Designing a minibinder against the fimbrial protein HifB

An exposed beta strand poses a mixed chemical problem. Its backbone needs hydrogen-bond partners, while its side chains, here leucines and aromatic rings interspersed with arginines and a lysine, call for both nonpolar cover and complementary charge. Such a strand runs through this site on the target, the fimbrial protein HifB of Haemophilus influenzae.

Target sequence: MLDIPPKPDAAFLAKHGSFMQIAIRSRLKLFYRPAKLSLDPFDAMKKVVFKATPKGVLVDNQTPYYMNYIGLLHQNKPAKNVKMVAPFSQAVFEAKGVRSGDKLKWVLVNDYGADQEGDAIAQ

Starting minibinder, 64 residues: MLKLTLVFEKNKIKINDVELDVEDKNREYVVEVDIDGYGNEFEEEDYIVRISPARKILVIEEKE

Folding the sequences together gives this model.
């Protein structure tokens, strides 16, 4: 055994299987909630107003909470540009043909990381 | 392991090297952080901490 180093391409090197690990770092949204906000988070979800507009749905969040929306359905079609809506803020989710009185289904991520589903009537 | 360091002051939260001004107590605040940690809840002196790595959220709720 005078093979001082086995060649790097020799059979003694781990060939490829050890390359399957992927280190994943998570980028999280950290929500800070002061004590005694005036509205319970679950009740706040029901107070968000959805308005029909030519471009889609204006989501009007006049609550003290972030509404972390991940989906909005109109006639079983997903709206585009769905995003989190900040406290006391508005955003437009893009959807075609939304009219006042139309039923919408929304999904947001709640405090426990679960999908929270609900309905709304486009105003 | 990437740690998350939180320092709570009267009207500021320092999150690693980022400060968040939280003087307005009538709303939630959000900031993005990088973390390797796992866990659902932590016992803290004045806070309840919930983390959901799968949904990439961390909720810090002030007690009282």

All structures and binding outcomes described here come from computational prediction, not from measurement.

In the starting model, binder strands at positions 29–36 and 56–62 flank the target strand that runs from Ser26 to Arg33. A binder loop containing Arg27 and Glu28 lies near target Tyr66, and binder Arg50 and Arg55 reach the target segment from Val109 to Asp115. Both chains have an Arg27, so watch which is meant. Mutations always refer to the binder, and each round is compared with the working design, meaning the best one so far.

1. R27V, I35Q and D36W together rank far lower than the starting design, which stays in place. The original side chains hydrogen-bond to target Tyr66, cover target Leu28 and form a salt bridge with target Arg25, respectively. Valine cannot make that hydrogen bond, glutamine is polar and tryptophan has no charge. Any of these could matter, but the variant cannot be placed reliably, so its contacts are unknown.

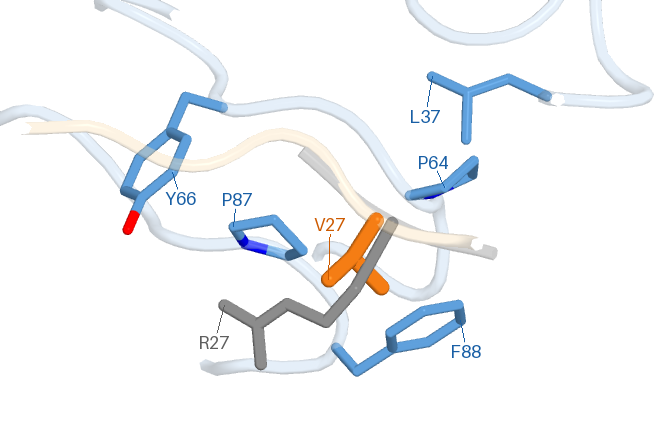
R27V near target Pro64, Tyr66 and Pro87, with the old side chain in gray, the new one in orange and target residues in blue. In every panel, a dashed line is a polar contact in that particular model; the text follows the consensus of the predictions, so the two can differ.

2. With L4F, E28M and E32G, predicted affinity decreases sharply. Binder Leu4 normally touches target Leu30, Glu28 pairs with target Arg33, and Glu32 pairs with target Arg27 and Lys29. No dependable complex emerges. Stripping acids from beside a basic strand is a plausible cause, though the bulkier phenylalanine could also contribute.

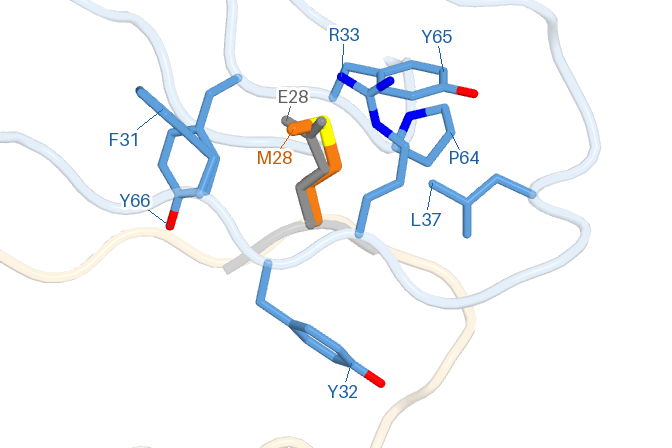
E28M, overlaid on the earlier pose, near target Arg33, Tyr65 and Tyr66.

3. The pair R27M and V59F scores below the working design. Binder Met27 lies against target Pro64, Pro87 and Phe88 but gives up arginine's hydrogen bond to target Tyr66. Binder Phe59 keeps valine's contacts with target Phe31 and Asp111 and also reaches target Arg33. Touching more residues does not guarantee a better design, and the contacts do not show which mutation carries the cost.

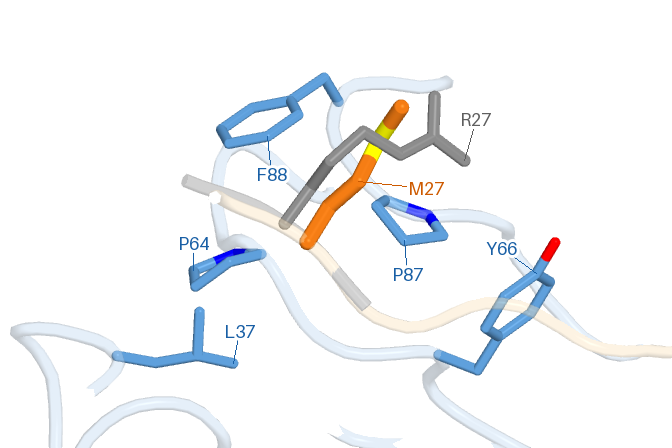
R27M beside target Pro64, Tyr66, Pro87 and Phe88.

4. E32D and L58I bring a large predicted loss, leaving the binding geometry uncertain. Aspartate keeps the charge of binder Glu32 but has less reach toward target Arg27 and Lys29. Binder Leu58 covers target Leu30 while its backbone bonds to target Lys29 and Phe31. Isoleucine branches closer to the backbone and may fit this closely paired stretch poorly.

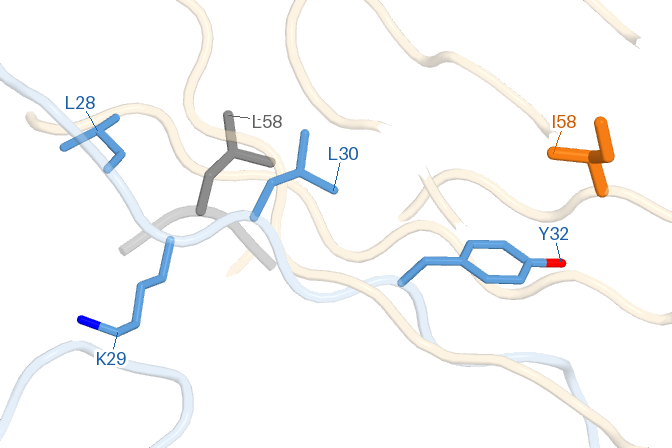
L58I, overlaid on the earlier pose, near target Leu28, Lys29 and Leu30.

5. Combining V31A, D34N and I60L gives a design that ranks far lower and has no trustworthy placement. In the working design, binder Val31 and Ile60 both contact target Leu30, and binder Asp34 forms a salt bridge with target Arg27. The mutations reshape the nonpolar cover and remove the charge at once, so their effects cannot be separated.

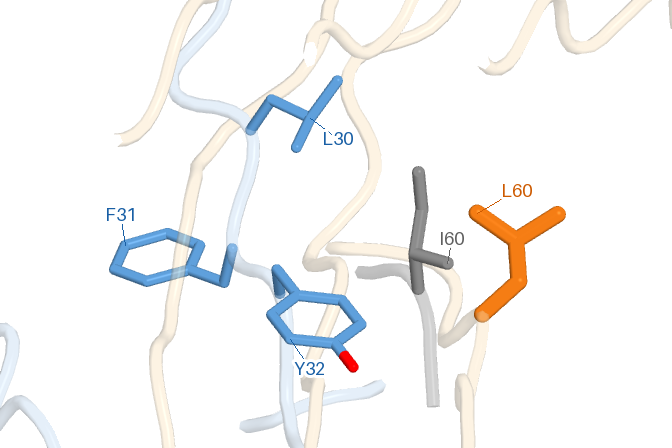
I60L, overlaid on the earlier pose, near target Leu30, Phe31 and Tyr32.

6. I15V with K56G scores about level, and the starting design remains the working design. Binder Val15 still reaches target Leu30. Binder Gly56 loses lysine's contact with target Leu28 but keeps the backbone hydrogen bond to target Lys29. New hydrogen bonds, from binder Gly37 to target Ile24 and from binder Ser52 to the backbone of target Tyr112 and Gly113, may offset the missing side chain.

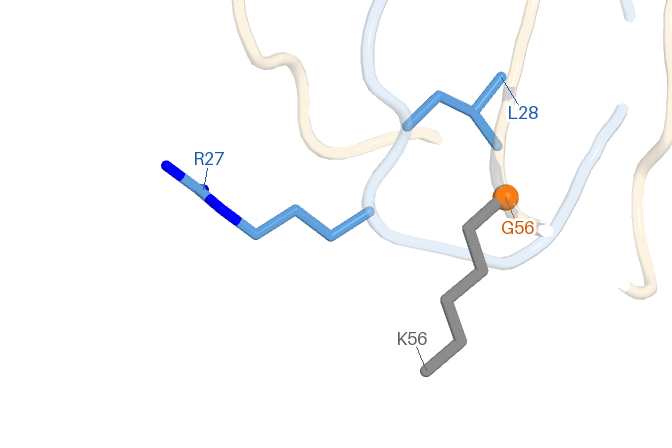
K56G near target Arg27 and Leu28, with the old binder overlaid on the new pose.

7. Predicted affinity decreases with K56L and V59T. Binder Leu56 adds contact with target Leu30, but the binder shifts, and this residue's backbone partner changes from target Lys29 to Phe31. Binder Thr59 only grazes target Arg33, whereas valine rests against target Phe31 and Asp111. Binder Ile15 and Arg50 also lose their hold on target Leu30 and Tyr112, suggesting that the shift costs more than the leucine supplies.

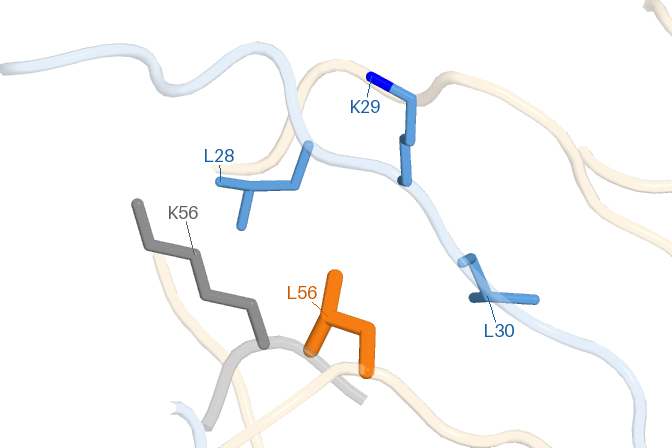
K56L near target Leu28, Lys29 and Leu30, with the old binder overlaid on the new pose.

8. V31G, D36E and E64Q rank higher, and all three enter the working design. Binder Gly31 keeps its backbone bond to target Leu30 while shedding valine's side-chain contact. Binder Glu36 lacks aspartate's salt bridge to target Arg25, and binder Gln64 settles against target Ala35, which glutamate only brushes. Elsewhere, binder Ile57 gains contact with target Val109, and binder Glu32 parts from target Lys29. Removing bulk at position 31 may let the strands seat better, but no mutation is tested alone.

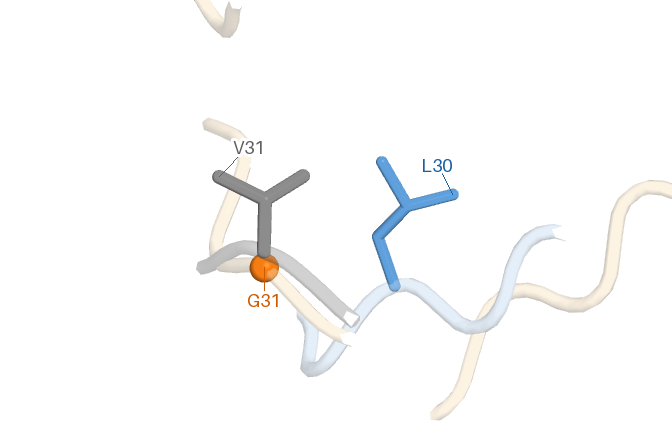
V31G beside target Leu30.

9. G31T and the reversal Q64E produce a predicted loss against the new working design. Binder Thr31 restores side-chain contact with target Leu30, and residue 64 moves from target Ala35 to Lys36. On the binder's other flanking strand, Ile57 and Leu58 lose touch with target Val109 and Leu28. A side chain at position 31 may disturb that strand, although the reversal could also matter.

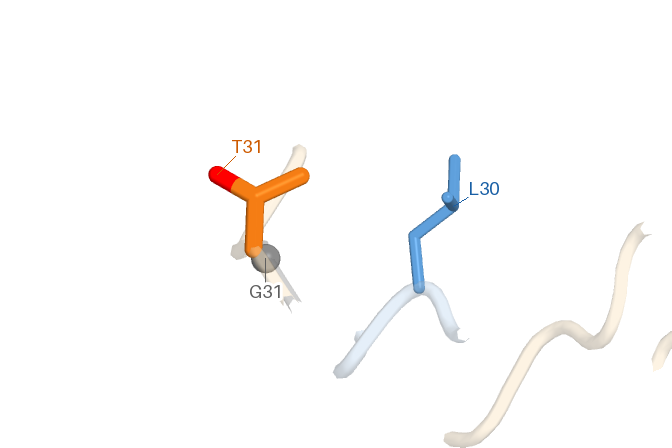
G31T beside target Leu30.

10. The variant carrying G31M and R55K scores far below the working design. Binder Lys55 preserves arginine's contacts with target Val109 and Gly113 and its salt bridge to target Asp115. Binder Met31 leans on target Leu30, and binder Ile57 again loses target Val109. The repeated pattern suggests crowding at position 31, but the contacts alone do not explain so large a drop.

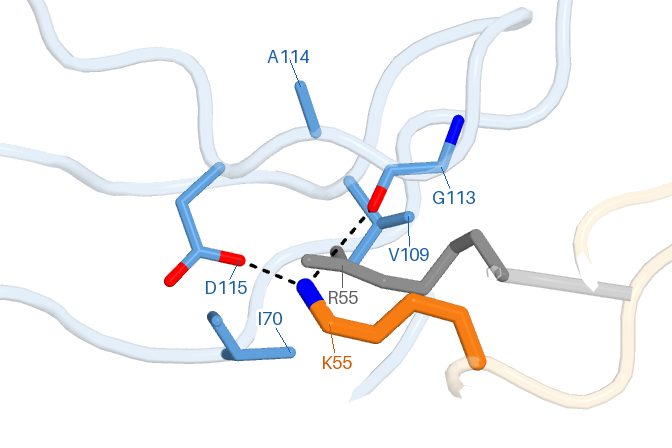
R55K near target Val109, Gly113 and Asp115.

11. I15M, R27F and V33A cause a steep decrease in predicted affinity, with no reliable pose to inspect. Phenylalanine cannot reproduce the hydrogen bond from binder Arg27 to target Tyr66. Methionine replaces an isoleucine that touches target Leu30, and alanine, a poorer strand former than valine, falls where the binder backbone pairs with target Leu28. Each is a possible contributor.

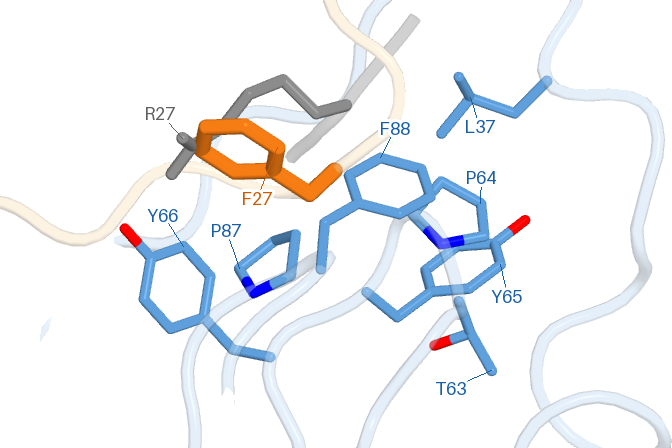
R27F, overlaid on the earlier pose, near target Pro64, Tyr66, Pro87 and Phe88.

12. Y29R plus E32D ranks far lower, and the model cannot settle on a complex. Binder Tyr29 normally lies against target Tyr32 and pairs with its backbone. Arginine removes that ring and brings positive charge to an already basic strand. Shortening binder Glu32 may also strain its salt bridge to target Arg27.

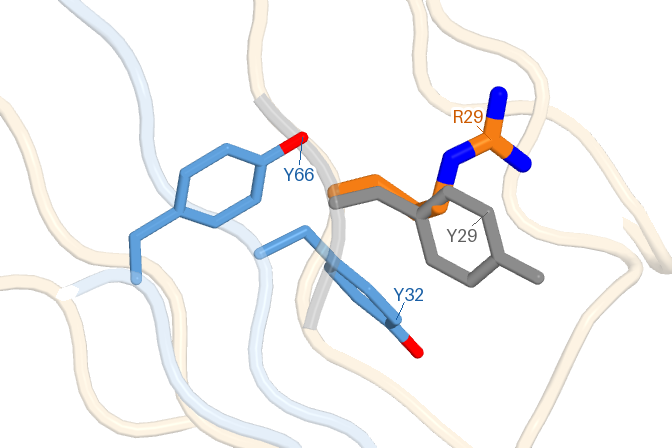
Y29R near target Tyr32 and Tyr66.

13. A large predicted loss follows R50K and R55K, and the pose becomes uncertain. Binder Arg50 normally rests on target Tyr112, while binder Arg55 lies across target Val109 and Gly113 and pairs with target Asp115. Since charge is unchanged, arginine's reach or flat guanidinium group probably matters at one or both positions. Lys55 keeps these contacts in round 10, but that design also ranks far lower.

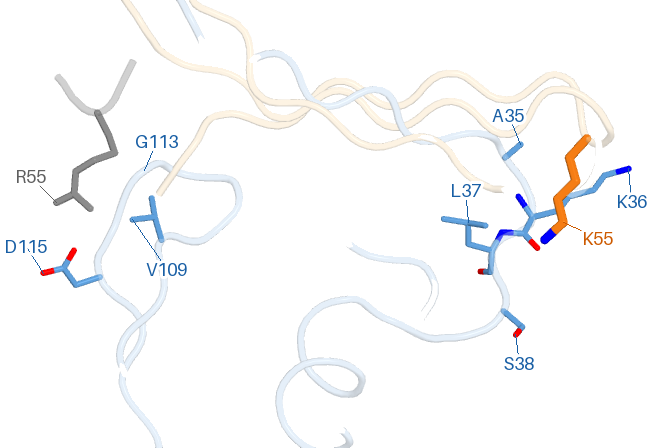
R55K, overlaid on the earlier pose, with target Val109, Gly113 and Asp115 among the residues drawn.

14. With V18I and G31I, the variant scores far below the working design. Binder residue 18 goes from skimming target Leu30 to having no consistent target contact. Binder Ile31 adds side-chain contact with target Leu30, and binder Ile57 once more loses target Val109. This strengthens the inference that bulk at position 31 is unwelcome, though Ile18 could affect the binder's own fold.

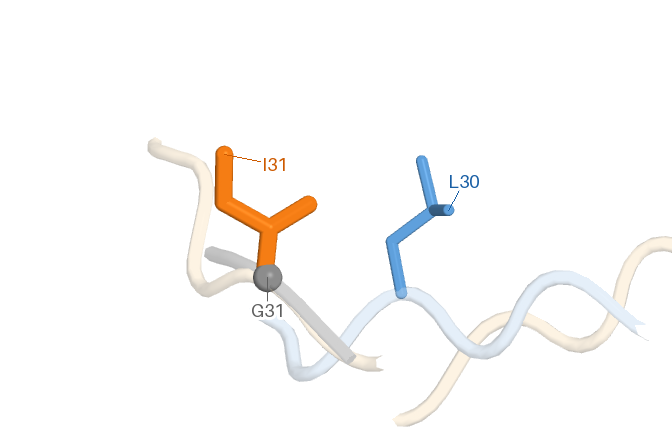
G31I beside target Leu30, with the old binder overlaid on the new pose.

15. Under I35D and L58P, predicted affinity decreases greatly, and no credible pose remains. Both original residues cover target Leu28 and pair with the target backbone. Aspartate puts a charge beside that nonpolar side chain. Proline lacks the amide hydrogen needed for full pairing with target Lys29 and Phe31, so it probably disrupts the binder strand.

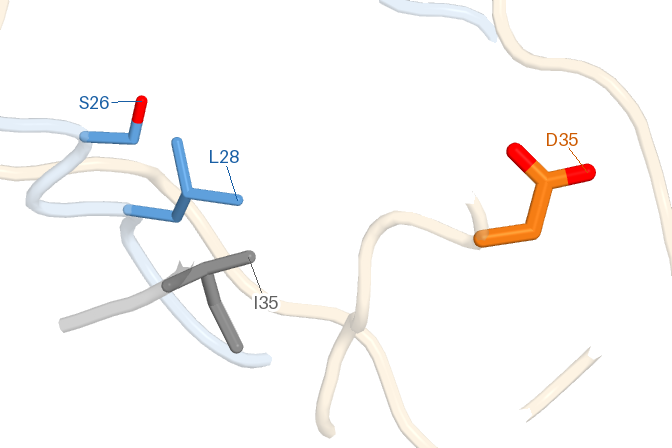
I35D, overlaid on the earlier pose, near target Ser26 and Leu28.

16. E28Q, E32D and K56E together rank lower. Binder Gln28 keeps its hydrogen bonds to target Pro64 and Tyr66 but loses the salt bridge to target Arg33. Binder Asp32 pairs with target Lys29 instead of Arg27, and binder Glu56 loses contact with target Leu28. The altered charge pairing is a likely cost. Because a defined complex survives, E32D does not inevitably abolish the pose, as rounds 4 and 12 might suggest.

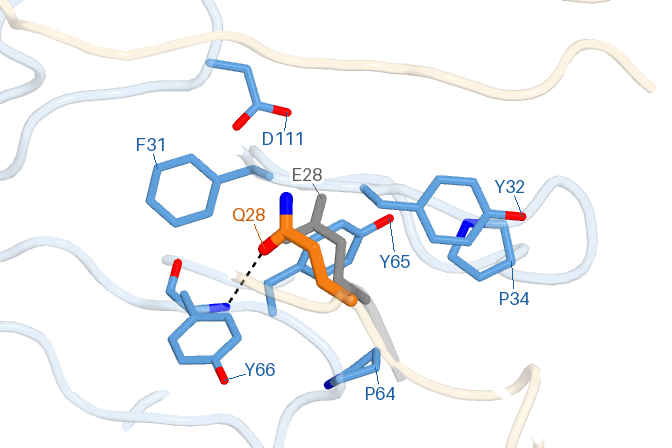
E28Q near target Phe31, Pro64, Tyr65 and Tyr66.

17. I15K, K25L and E62Q yield a predicted loss. Binder Lys15 abandons target Leu30, as might be expected of a charged residue offered a nonpolar partner. Binder Gln62 retains most of glutamate's interactions but drops the hydrogen bond to the backbone of target Ala35. Binder Leu25 makes firmer contact with target Pro34 than lysine does, apparently without compensating.

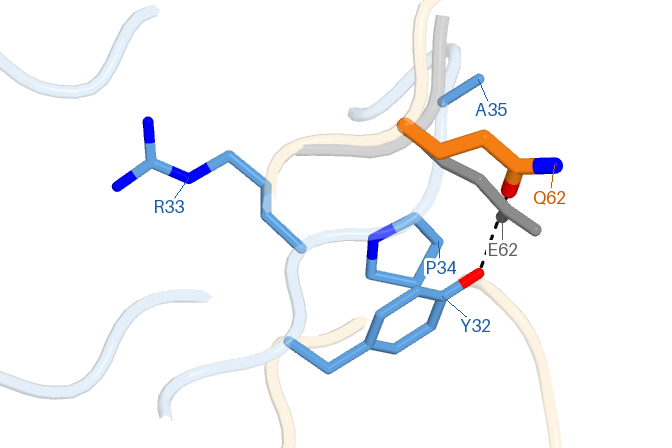
E62Q near target Tyr32, Arg33, Pro34 and Ala35.

18. Predicted affinity increases with V30A and I60L, and both are carried forward. Binder Ala30 still touches target Phe31 and Tyr66 but no longer target Lys29. Binder Leu60 keeps its backbone bonds and its contact with target Tyr32 while releasing target Leu30. Binder Arg27 now also reaches target Pro64 and Phe88, so the changes may let its loop settle closer. I60L also appears in round 5, a reminder that a losing combination does not condemn each member.

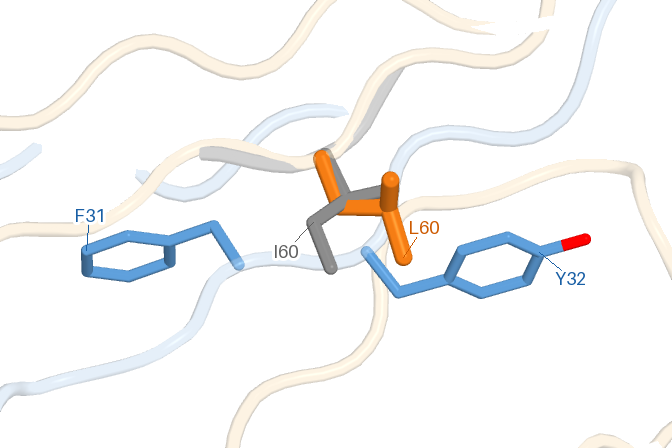
I60L near target Phe31 and Tyr32, with the old binder overlaid on the new pose.

19. R27Q and E41Y score above the working design, and both are kept. Binder Gln27 stays against target Pro64, Pro87 and Phe88 without arginine's hydrogen bond to target Tyr66, so that bond is dispensable here. Binder Tyr41 has no consistent target contact, whereas glutamate brushes target Tyr112. The contacts offer no clear explanation for the predicted gain.

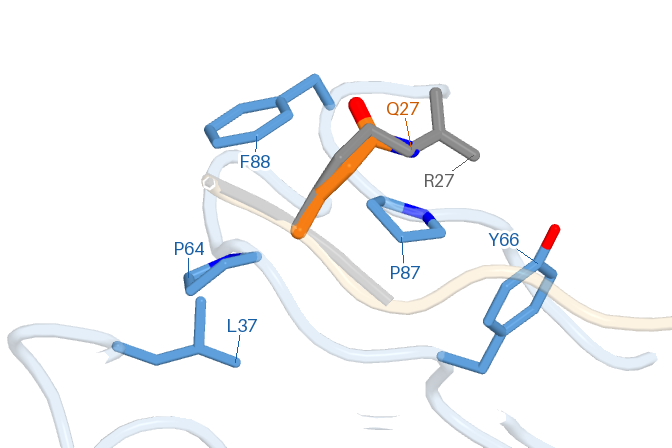
R27Q beside target Pro64, Tyr66, Pro87 and Phe88.

The design from round 19 is the best overall. It carries R27Q, V30A, V31G, D36E, E41Y, I60L and E64Q, ranks far higher than the starting design, and has a confidently predicted interface.

Final sequence: MLKLTLVFEKNKIKINDVELDVEDKNQEYAGEVDIEGYGNYFEEEDYIVRISPARKILVLEEKQ

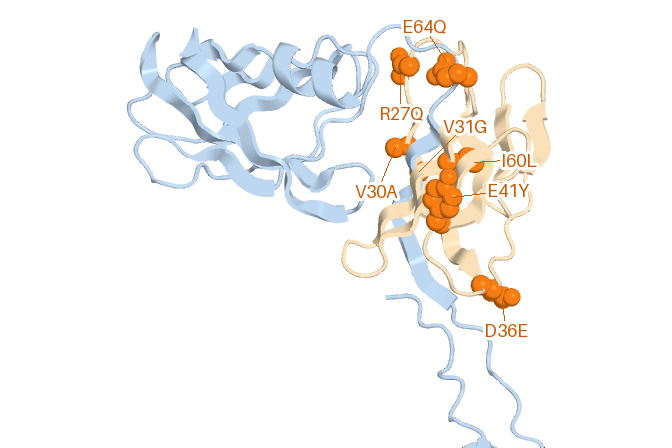
The final complex, with the target in pale blue, the binder in pale orange and side chains that differ from the start as orange spheres.

The predictions favor a binder that pairs with both edges of the target strand, through the backbone of binder positions 29, 31, 33 and 35 on one side and 56, 58, 60 and 62 on the other. Nonpolar binder residues Ile15, Val33, Ile35 and Leu58 cover target Leu28 and Leu30, while binder Tyr29 and Leu60 meet target Tyr32. The highest-ranking designs stay small in the middle, with alanine at 30 and glycine at 31.

Around this core, they favor acids at binder positions 28 and 61 for target Arg33, and at 32 and 34 for target Arg27, with glutamate preferred at 32. Binder Glu62 hydrogen-bonds to target Tyr32 and Ala35, arginines at 50 and 55 serve the patch around target Tyr112 and Asp115, and glutamine at 27 fits beside target Pro87 and Phe88.

The predictions argue against bulk at binder position 31, polar or charged replacements for the nonpolar cover, proline in a pairing strand, and removal of the acids that face target Arg27 and Arg33. Even lysine for arginine or aspartate for glutamate deserves caution. Since every round combines mutations, these preferences for individual positions remain inferences.